User: This site on a peroxiredoxin family protein from Chloracidobacterium mixes exposed hydrophobic side chains with charged ones, many of them on loops. How can a binder cover the greasy parts while satisfying the polar groups beside them?

Target: MVQKVQKQGDPVEFLLPTPNGSPLDAEQLRGKAVLLCFTAHGSPLMRLLLRQMNTIADNHPQVTLCLVLTNSTQPRDRDFISDADLKTWRDQLHLTYPVARDPRGNLLFQRLNLSVIPSFVLLRKDGTVAVKREGLDLTTTLAEQMRADLLRVVQPD

Starting minibinder, 86 residues: LTPKEEKAVDTQVEVILKKIKAGKIVDPDDFNAELAKHPFSDEVKQAVKDKLANGGKPIVVRYKDGILIVKPEDGKFIIVYKLLPN

Predicted complex (target, then binder):
């Protein structure tokens, strides 16, 4: 099946499973500026990513943060994590933002033309993509690099 | 930059690349702490960042079932992780 590529300017549509059963629904996020942060459990960059997300949460409380894991849901896969283990991991870290799944990137990640982790997609209140970036810059914080965009997406129309 | 400052930039870039390969610089806090060891002007610090962002070959380090890649891209000096195929 050919995965549909997301057109720039169109609202991003998605319905991502979560370990708790209630999906992360793009339609429920409309009206909010959203930063989607794609990663995988087991990534060596997880600690760095979470520090970057926490800085953004502190400096930009009007931006809704969502962590999206690309780990497989198939037990035979090298990158598998069960929902039970994911809940335990999330709870041990006391994350304040939702954690959703995009197994092997098949529901959203690949459609956004992303291929490496961590990756970031900043959505405007209307669900269109304001910023898409892959990787973390070792020389500056994500908050510094995205400051203007993070401020713009929360402004009233 | 003066020729002396350009030499200092080149030296610092080499030190930073060595420490990245050794796992001693893994985030912006480590990077900034390394620069802060020296009385560099903001211009020299920016030149180090620019040279990393526009310079060298990627650094590839094996980690578990994937690879870390540190590379210049789009005027940035980025780190990513990629799982190797089965």
């Amino acid at each position: 099946m050919v995965q549909k590529v997301q057109k720039q300017g169109d609202p991003v549509e998605f319905l991502l499973p979560t370990p708790n059963g209630s999906p992360l629904d793009a339609e429920q996020l409309r009206g909010k500026a959203v930063l989607l942060c794609f990663t995988a459990h087991g990534s060596p960059l997880m600690r760095l990513l979470l520090r970057q997300m926490n800085t953004i949460a502190d400096n930009h409380p009007q931006v809704t943060l969502c962590l999206v894991l690309t780990n497989s849901t198939q037990p035979r896969d090298r990158d598998f994590i069960s929902d039970a283990d994911l809940k335990t991991w999330r709870d041990q870290l006391h994350l304040t933002y939702p954690v959703a799944r995009d197994p092997r990137g098949n529901l959203l990640f690949q459609r956004l033309n992303l291929s490496v982790i961590p990756s970031f997609v900043l959505l405007r209140k209307d669900g269109t993509v304001a910023v898409k970036r892959e990787g973390l810059d070792l020389t500056t914080t994500l908050a510094e690099q995205m400051r203007a965009d993070l401020l713009r997406v929360v402004q009233p129309d | 930059l003066t020729p002396k400052e350009e030499k200092a930039v080149d030296t610092q870039v080499e030190v930073i690349l060595k420490k990245i390969k050794a796992g001693k610089i893994v985030d912006p806090d480590d990077f900034n702490a390394e620069l802060a060891k020296h009385p560099f002007s903001d211009e020299v610090k920016q030149a180090v960042k620019d040279k990393l962002a526009n310079g060298g070959k990627p650094i590839v380090v094996r980690y578990k079932d994937g690879i870390l890649i540190v590379k210049p891209e789009d005027g940035k000096f980025i780190i990513v992780y990629k799982l190797l195929p089965n």

Reply: The starting design pairs its third strand with the target backbone at I117, L136 and L138, while binder D27 and D29 form salt bridges with target R47 and R51. All structures and outcomes here are computed, with no experimental confirmation.

User: The first step changes the binder's third strand: K to R at position 82 and L to R at position 83. K82 has no steady contact, and L83 rests on target D79. Is this a predicted improvement?

Reply: No, predicted binding is about the same, so the starting design stays. R82 meets target V116, while R83 hydrogen-bonds to target T70 and forms a salt bridge with D79. The cost of shedding water may offset these gains.

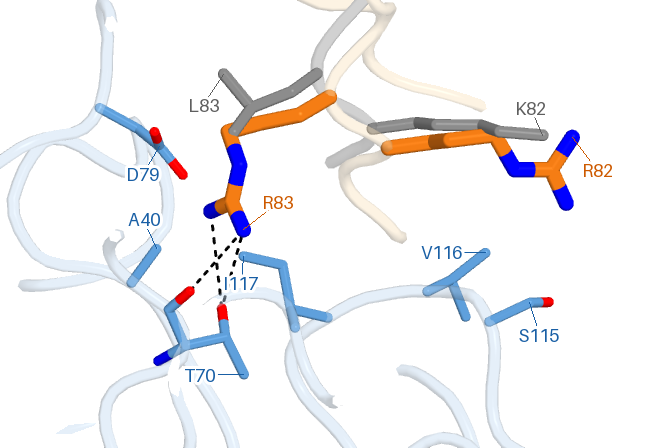
K to R at position 82 and L to R at position 83 near target T70, D79 and V116, with old side chains gray, new ones orange and target residues blue. Throughout, dashed lines are the polar contacts of just the one model drawn; the description keeps to bonds found in a majority of the models.

User: Next come K to R at position 49, in helix 3, and Y to E at position 63, in strand 1. The old residues touch target T139 and P44, respectively. Is this predicted to strengthen or weaken binding?

Reply: It is predicted to strengthen it, and both changes carry forward. Neither new residue has a steady contact, but the interface shifts. Binder K21 reaches target P44 and binder V26 meets target R47 and L48, while binder D29 loses its salt bridge and binder P28 and V70 leave target L138. The benefit may be indirect, and neither change can be credited alone.

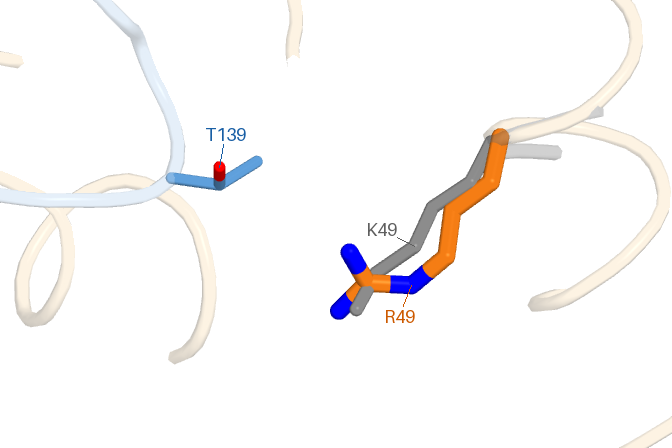
K to R at position 49 near target T139, with the old binder laid onto the new pose.

User: In strand 3, take F to Y at position 77 and Y to H at position 81. F77 lies against target L138 and T139, and Y81 against target S43, P44 and I117. Is the prediction favourable?

Reply: No, strongly unfavourable compared with the best design so far. Y77 loses target T139 and a backbone hydrogen bond to target D137. H81 keeps its contacts and adds a hydrogen bond to target S43. More polar rings may suit these largely hydrophobic patches poorly.

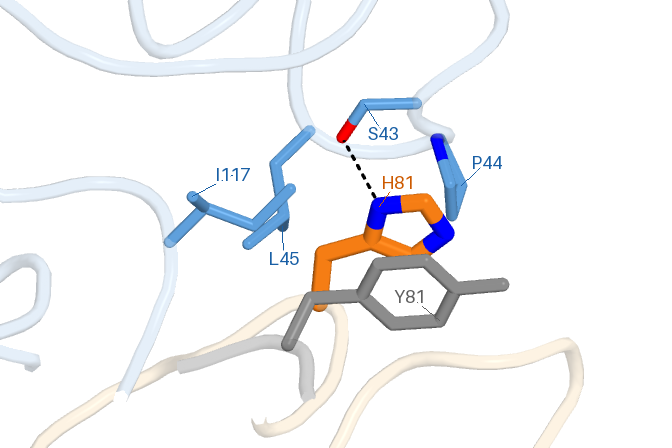
Y to H at position 81 beside target S43, P44, L45 and I117.

User: Consider A to Y at position 22, in helix 1, and K to Y at position 76, in strand 3. A22's backbone hydrogen-bonds to target R47, and K76 touches target D137. What is the expected affinity change?

Reply: A large predicted decrease, with no reliable placement of the binder. Tyrosine may crowd position 22, or the acidic D137 may prefer a lysine neighbour.

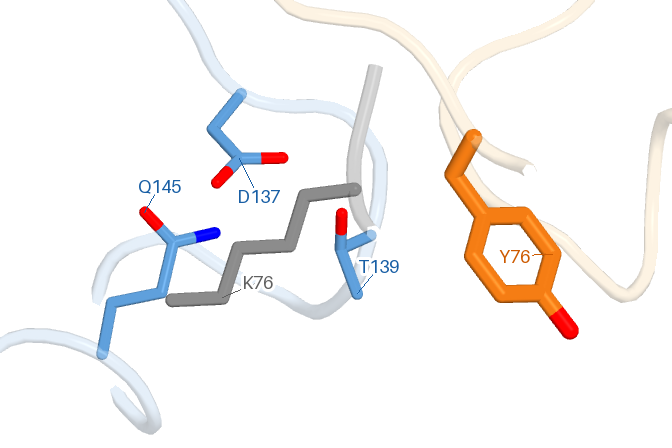
K to Y at position 76 near target D137, T139 and Q145.

User: What about P to L at position 28, in helix 2, and L to S at position 68, in strand 2? P28 contacts target T139, T140 and T141, and L68 contacts target L45. Does predicted affinity improve?

Reply: No, predicted affinity drops sharply, and the binding arrangement becomes uncertain. Proline may shape the start of its helix, and serine would offer L45 little hydrophobic cover.

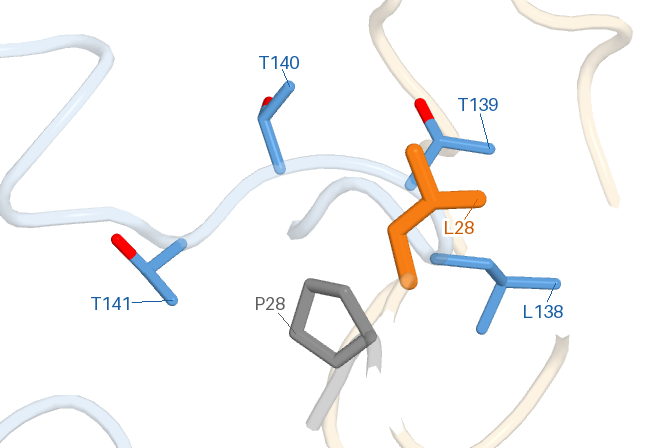
P to L at position 28 near target L138 through T141, with the variant laid onto the earlier design's pose.

User: Now A to D at position 22 and Y to V at position 81. A22 bonds to target R47, and Y81 covers target S43, P44 and I117. Does the model show an improvement?

Reply: No, a large regression in predicted binding, without a dependable pose. Aspartate could in principle pair with R47, but valine may be too short to replace the ring.

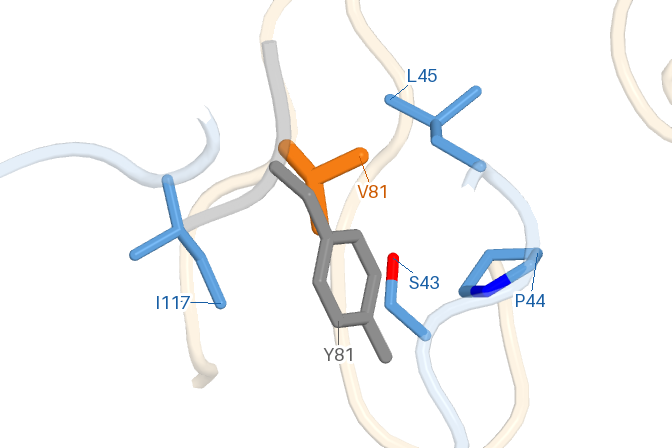
Y to V at position 81 beside target S43, P44 and I117.

User: Within helix 1, take K to L at position 21 and A to W at position 22. The old residues contact target P44 and R47, respectively. Is binding predicted to strengthen or weaken?

Reply: It is predicted to weaken greatly, and the binder finds no convincing position. Tryptophan may not fit where alanine sits, though losing the lysine could also matter.

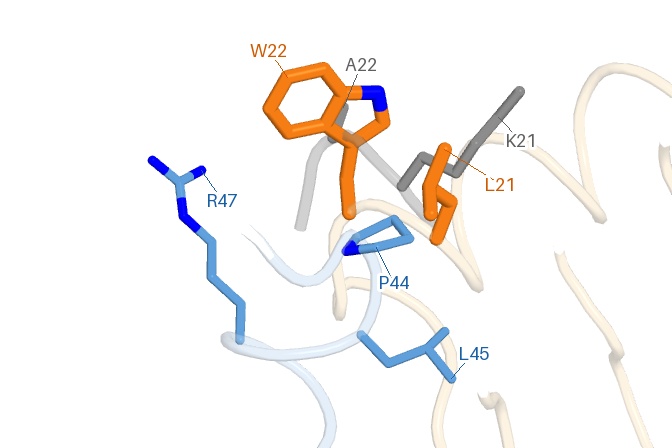
K to L at position 21 and A to W at position 22 near target P44, L45 and R47, with the variant laid onto the earlier design's pose.

User: This step pairs K to Y at position 21 with D to E at position 27, in a loop. K21 touches target P44, and D27 forms a salt bridge with target R51. Is that predicted to be favourable?

Reply: No, highly unfavourable, and the modelled complex is unreliable. Glutamate keeps the charge, but its extra length could misalign the bridge, or tyrosine could crowd P44.

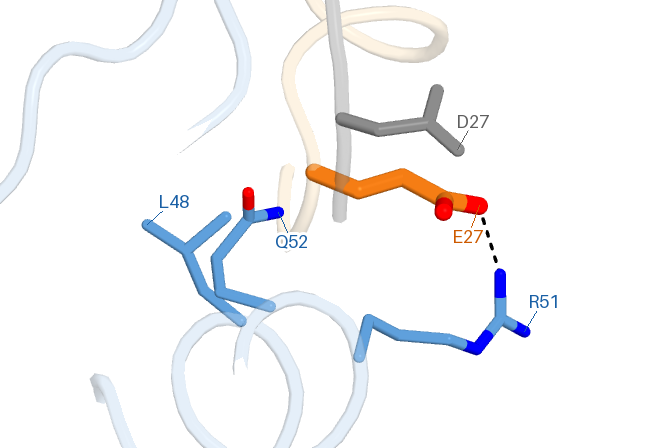
D to E at position 27 near target L48, R51 and Q52.

User: Take K to T at position 19, in helix 1, and Y to L at position 81. K19 has no lasting contact, while Y81 covers target S43, P44 and I117. What affinity change is expected?

Reply: A large decrease is expected, with no settled pose. Leucine may lack the flat shape this patch needs, and threonine may destabilize the helix.

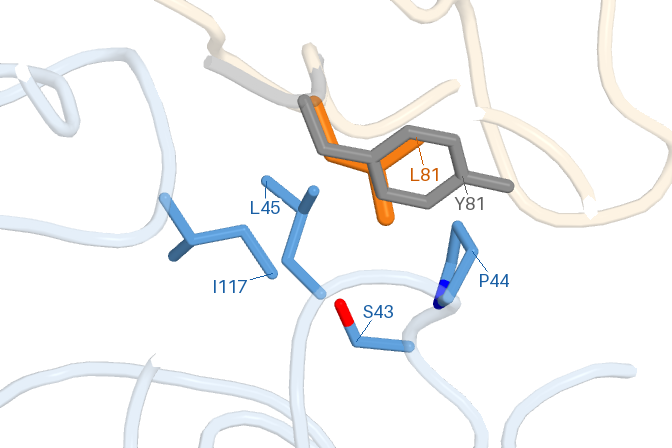
Y to L at position 81 beside target S43, P44 and I117.

User: Next are I to F at position 20, in helix 1, and F to Y at position 77. Both old residues touch target L138, and F77 also contacts target D137 and T139. Does modelled affinity improve?

Reply: No, modelled affinity drops steeply, although F20 reaches target L45, L48 and L138. Y77 again loses the backbone hydrogen bond to D137. That casts suspicion on the tyrosine, but the contacts do not fully explain so large a loss.

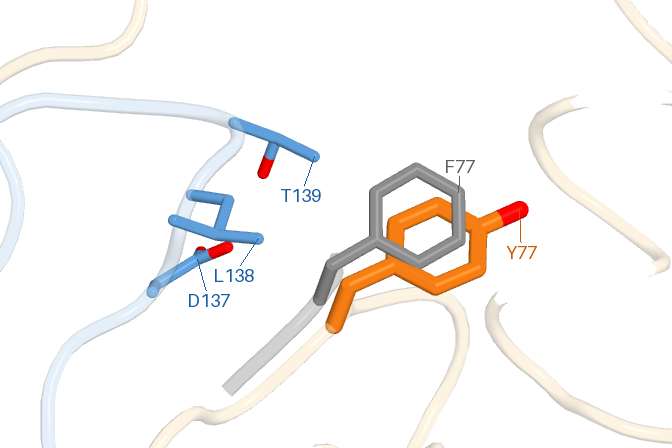
F to Y at position 77 beside target D137, L138 and T139.

User: Consider G to W at position 23, in a loop, and K to E at position 82. G23 grazes target R47, and K82 now rests on target V116. Is this a predicted improvement?

Reply: No, a large regression, with no trustworthy docking. The loop may need glycine's flexibility, or the charge reversal may be unwelcome.

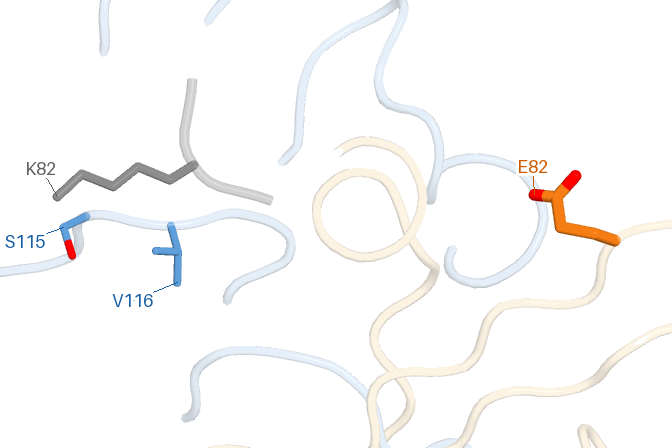
K to E at position 82 near target S115 and V116, with the variant laid onto the earlier design's pose.

User: Now I to L at position 20 and I to K at position 78, in strand 3. I20 touches target L138, and I78 lies against target G135 and D137. Is binding predicted to strengthen or weaken?

Reply: It is predicted to strengthen, making this the best design so far. L20 only brushes target P44 and L45, K78 skims target E134 through D137, and binder F31 gains target L138. Lysine may suit that acidic stretch, although its effect is not isolated.

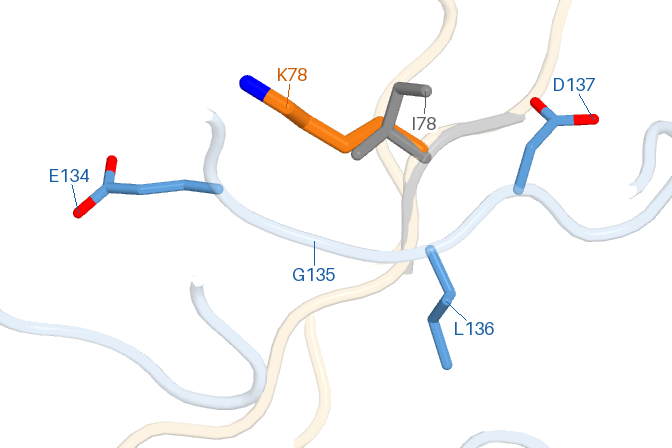
I to K at position 78 beside target E134 through D137.

User: What of L to Q at position 68 and K to W at position 76? L68 covers target P44 and L45, and K76 touches target D137. Is the prediction favourable?

Reply: No, very unfavourable, and the binder's placement is unresolved. Both changes may mismatch their surroundings, with a polar amide on a hydrophobic patch and a bulky ring beside an acid.

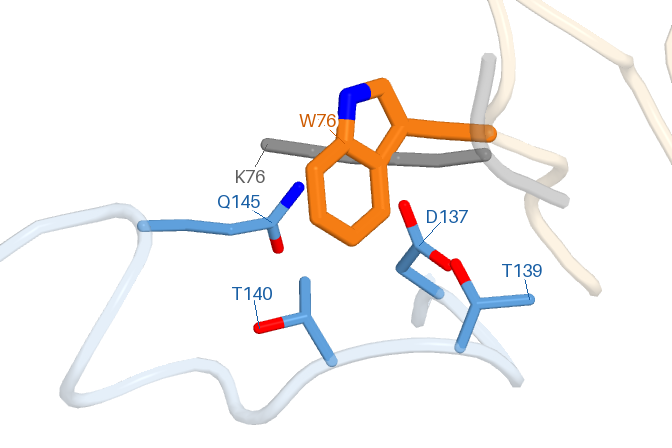
K to W at position 76 near target D137, T139, T140 and Q145.

User: Take K to N at position 78 and Y to T at position 81. K78 lightly contacts target E134 through D137, and Y81 covers target S43, P44 and I117. What is the expected affinity change?

Reply: A large predicted decrease, with no credible bound structure. Losing the ring's broad surface, the positive charge or both could be responsible.

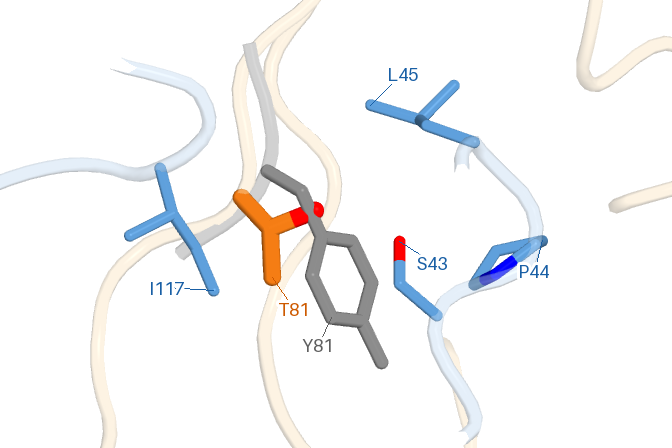
Y to T at position 81 beside target S43, P44 and I117.

User: Next come I to F at position 25, in a loop, and I to V at position 79, in strand 3. I25 grazes target L48 and L138, and I79 contacts target L45, L136 and D137. Does predicted affinity improve?

Reply: Yes, predicted affinity improves, and both changes are kept. F25 still only grazes the same leucines. V79 trades target D137 for L138 and keeps its backbone pairing with L136, while binder V26 gains target R51. Valine may settle better among the leucines, though F25 could contribute.

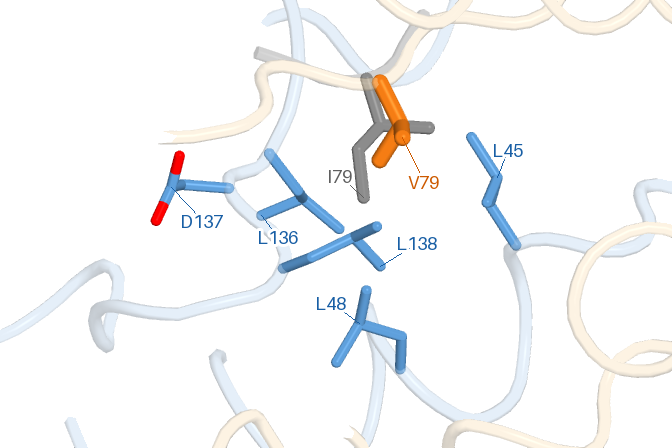
I to V at position 79 among target L45, L48, L136 and L138.

User: Consider L to A at position 68 and L to Q at position 83. L68 covers target P44 and L45, and L83 rests on target D79. Is this a predicted improvement?

Reply: No, a large regression. A68 hardly reaches target L45, Q83 only brushes target A40 and D79, and binder V26 leaves target R47 and R51. Looser packing is the likely cause.

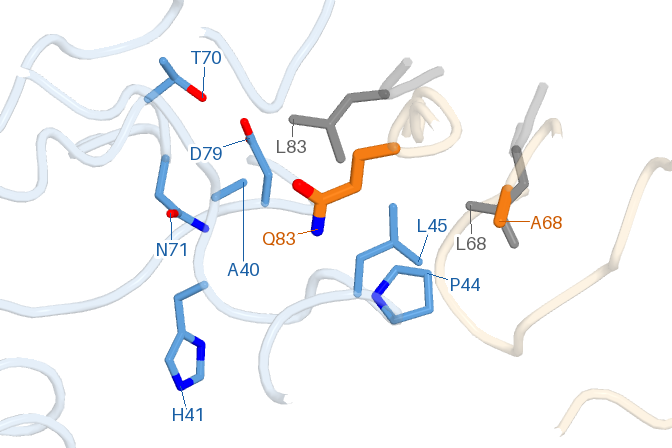
L to A at position 68 and L to Q at position 83 near target A40, P44, L45 and D79.

User: Now F to W at position 31, in helix 2, and Y to H at position 81. F31 touches target T139, and Y81 covers target S43, P44 and I117. Is binding predicted to strengthen or weaken?

Reply: It is predicted to weaken greatly, leaving no reliable pose. Tryptophan may be too bulky, or histidine too small and polar.

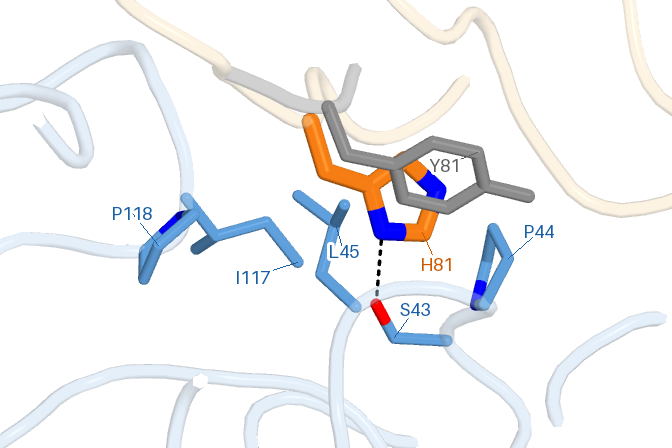
Y to H at position 81 near target S43, P44, I117 and P118.

User: Which design is best overall?

Reply: The one with K to R at position 49, Y to E at position 63, I to L at position 20, I to K at position 78, I to F at position 25 and I to V at position 79. Its predicted binding is far better than the start's, and its interface is confidently modelled.

Final sequence: LTPKEEKAVDTQVEVILKKLKAGKFVDPDDFNAELAKHPFSDEVKQAVRDKLANGGKPIVVREKDGILIVKPEDGKFKVVYKLLPN

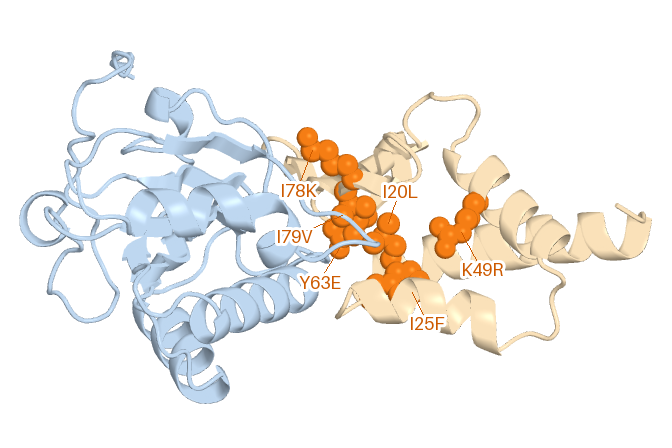
The whole final complex, with the target pale blue, the binder pale orange and side chains that differ from the start as orange spheres.

User: What does this target want from a binder?

Reply: The predictions favour a strand whose positions 77, 79 and 81 pair with the target backbone at L138, L136 and I117. They favour phenylalanine at 77, a compact hydrophobic residue at 79 and tyrosine at 81, with binder L68 covering target P44 and L45.

Around that core they favour complementary charges: binder K76 and K78 near target D137 and E134, and binder D27 and D65 against target R51 and R78. Binder P28 and F31 meet the target's threonine loop.

They argue against replacing binder Y81, adding a hydroxyl at 77, making 68 small or polar, or putting large rings at 22 or 76. Because every step pairs two changes, these individual preferences remain inferences.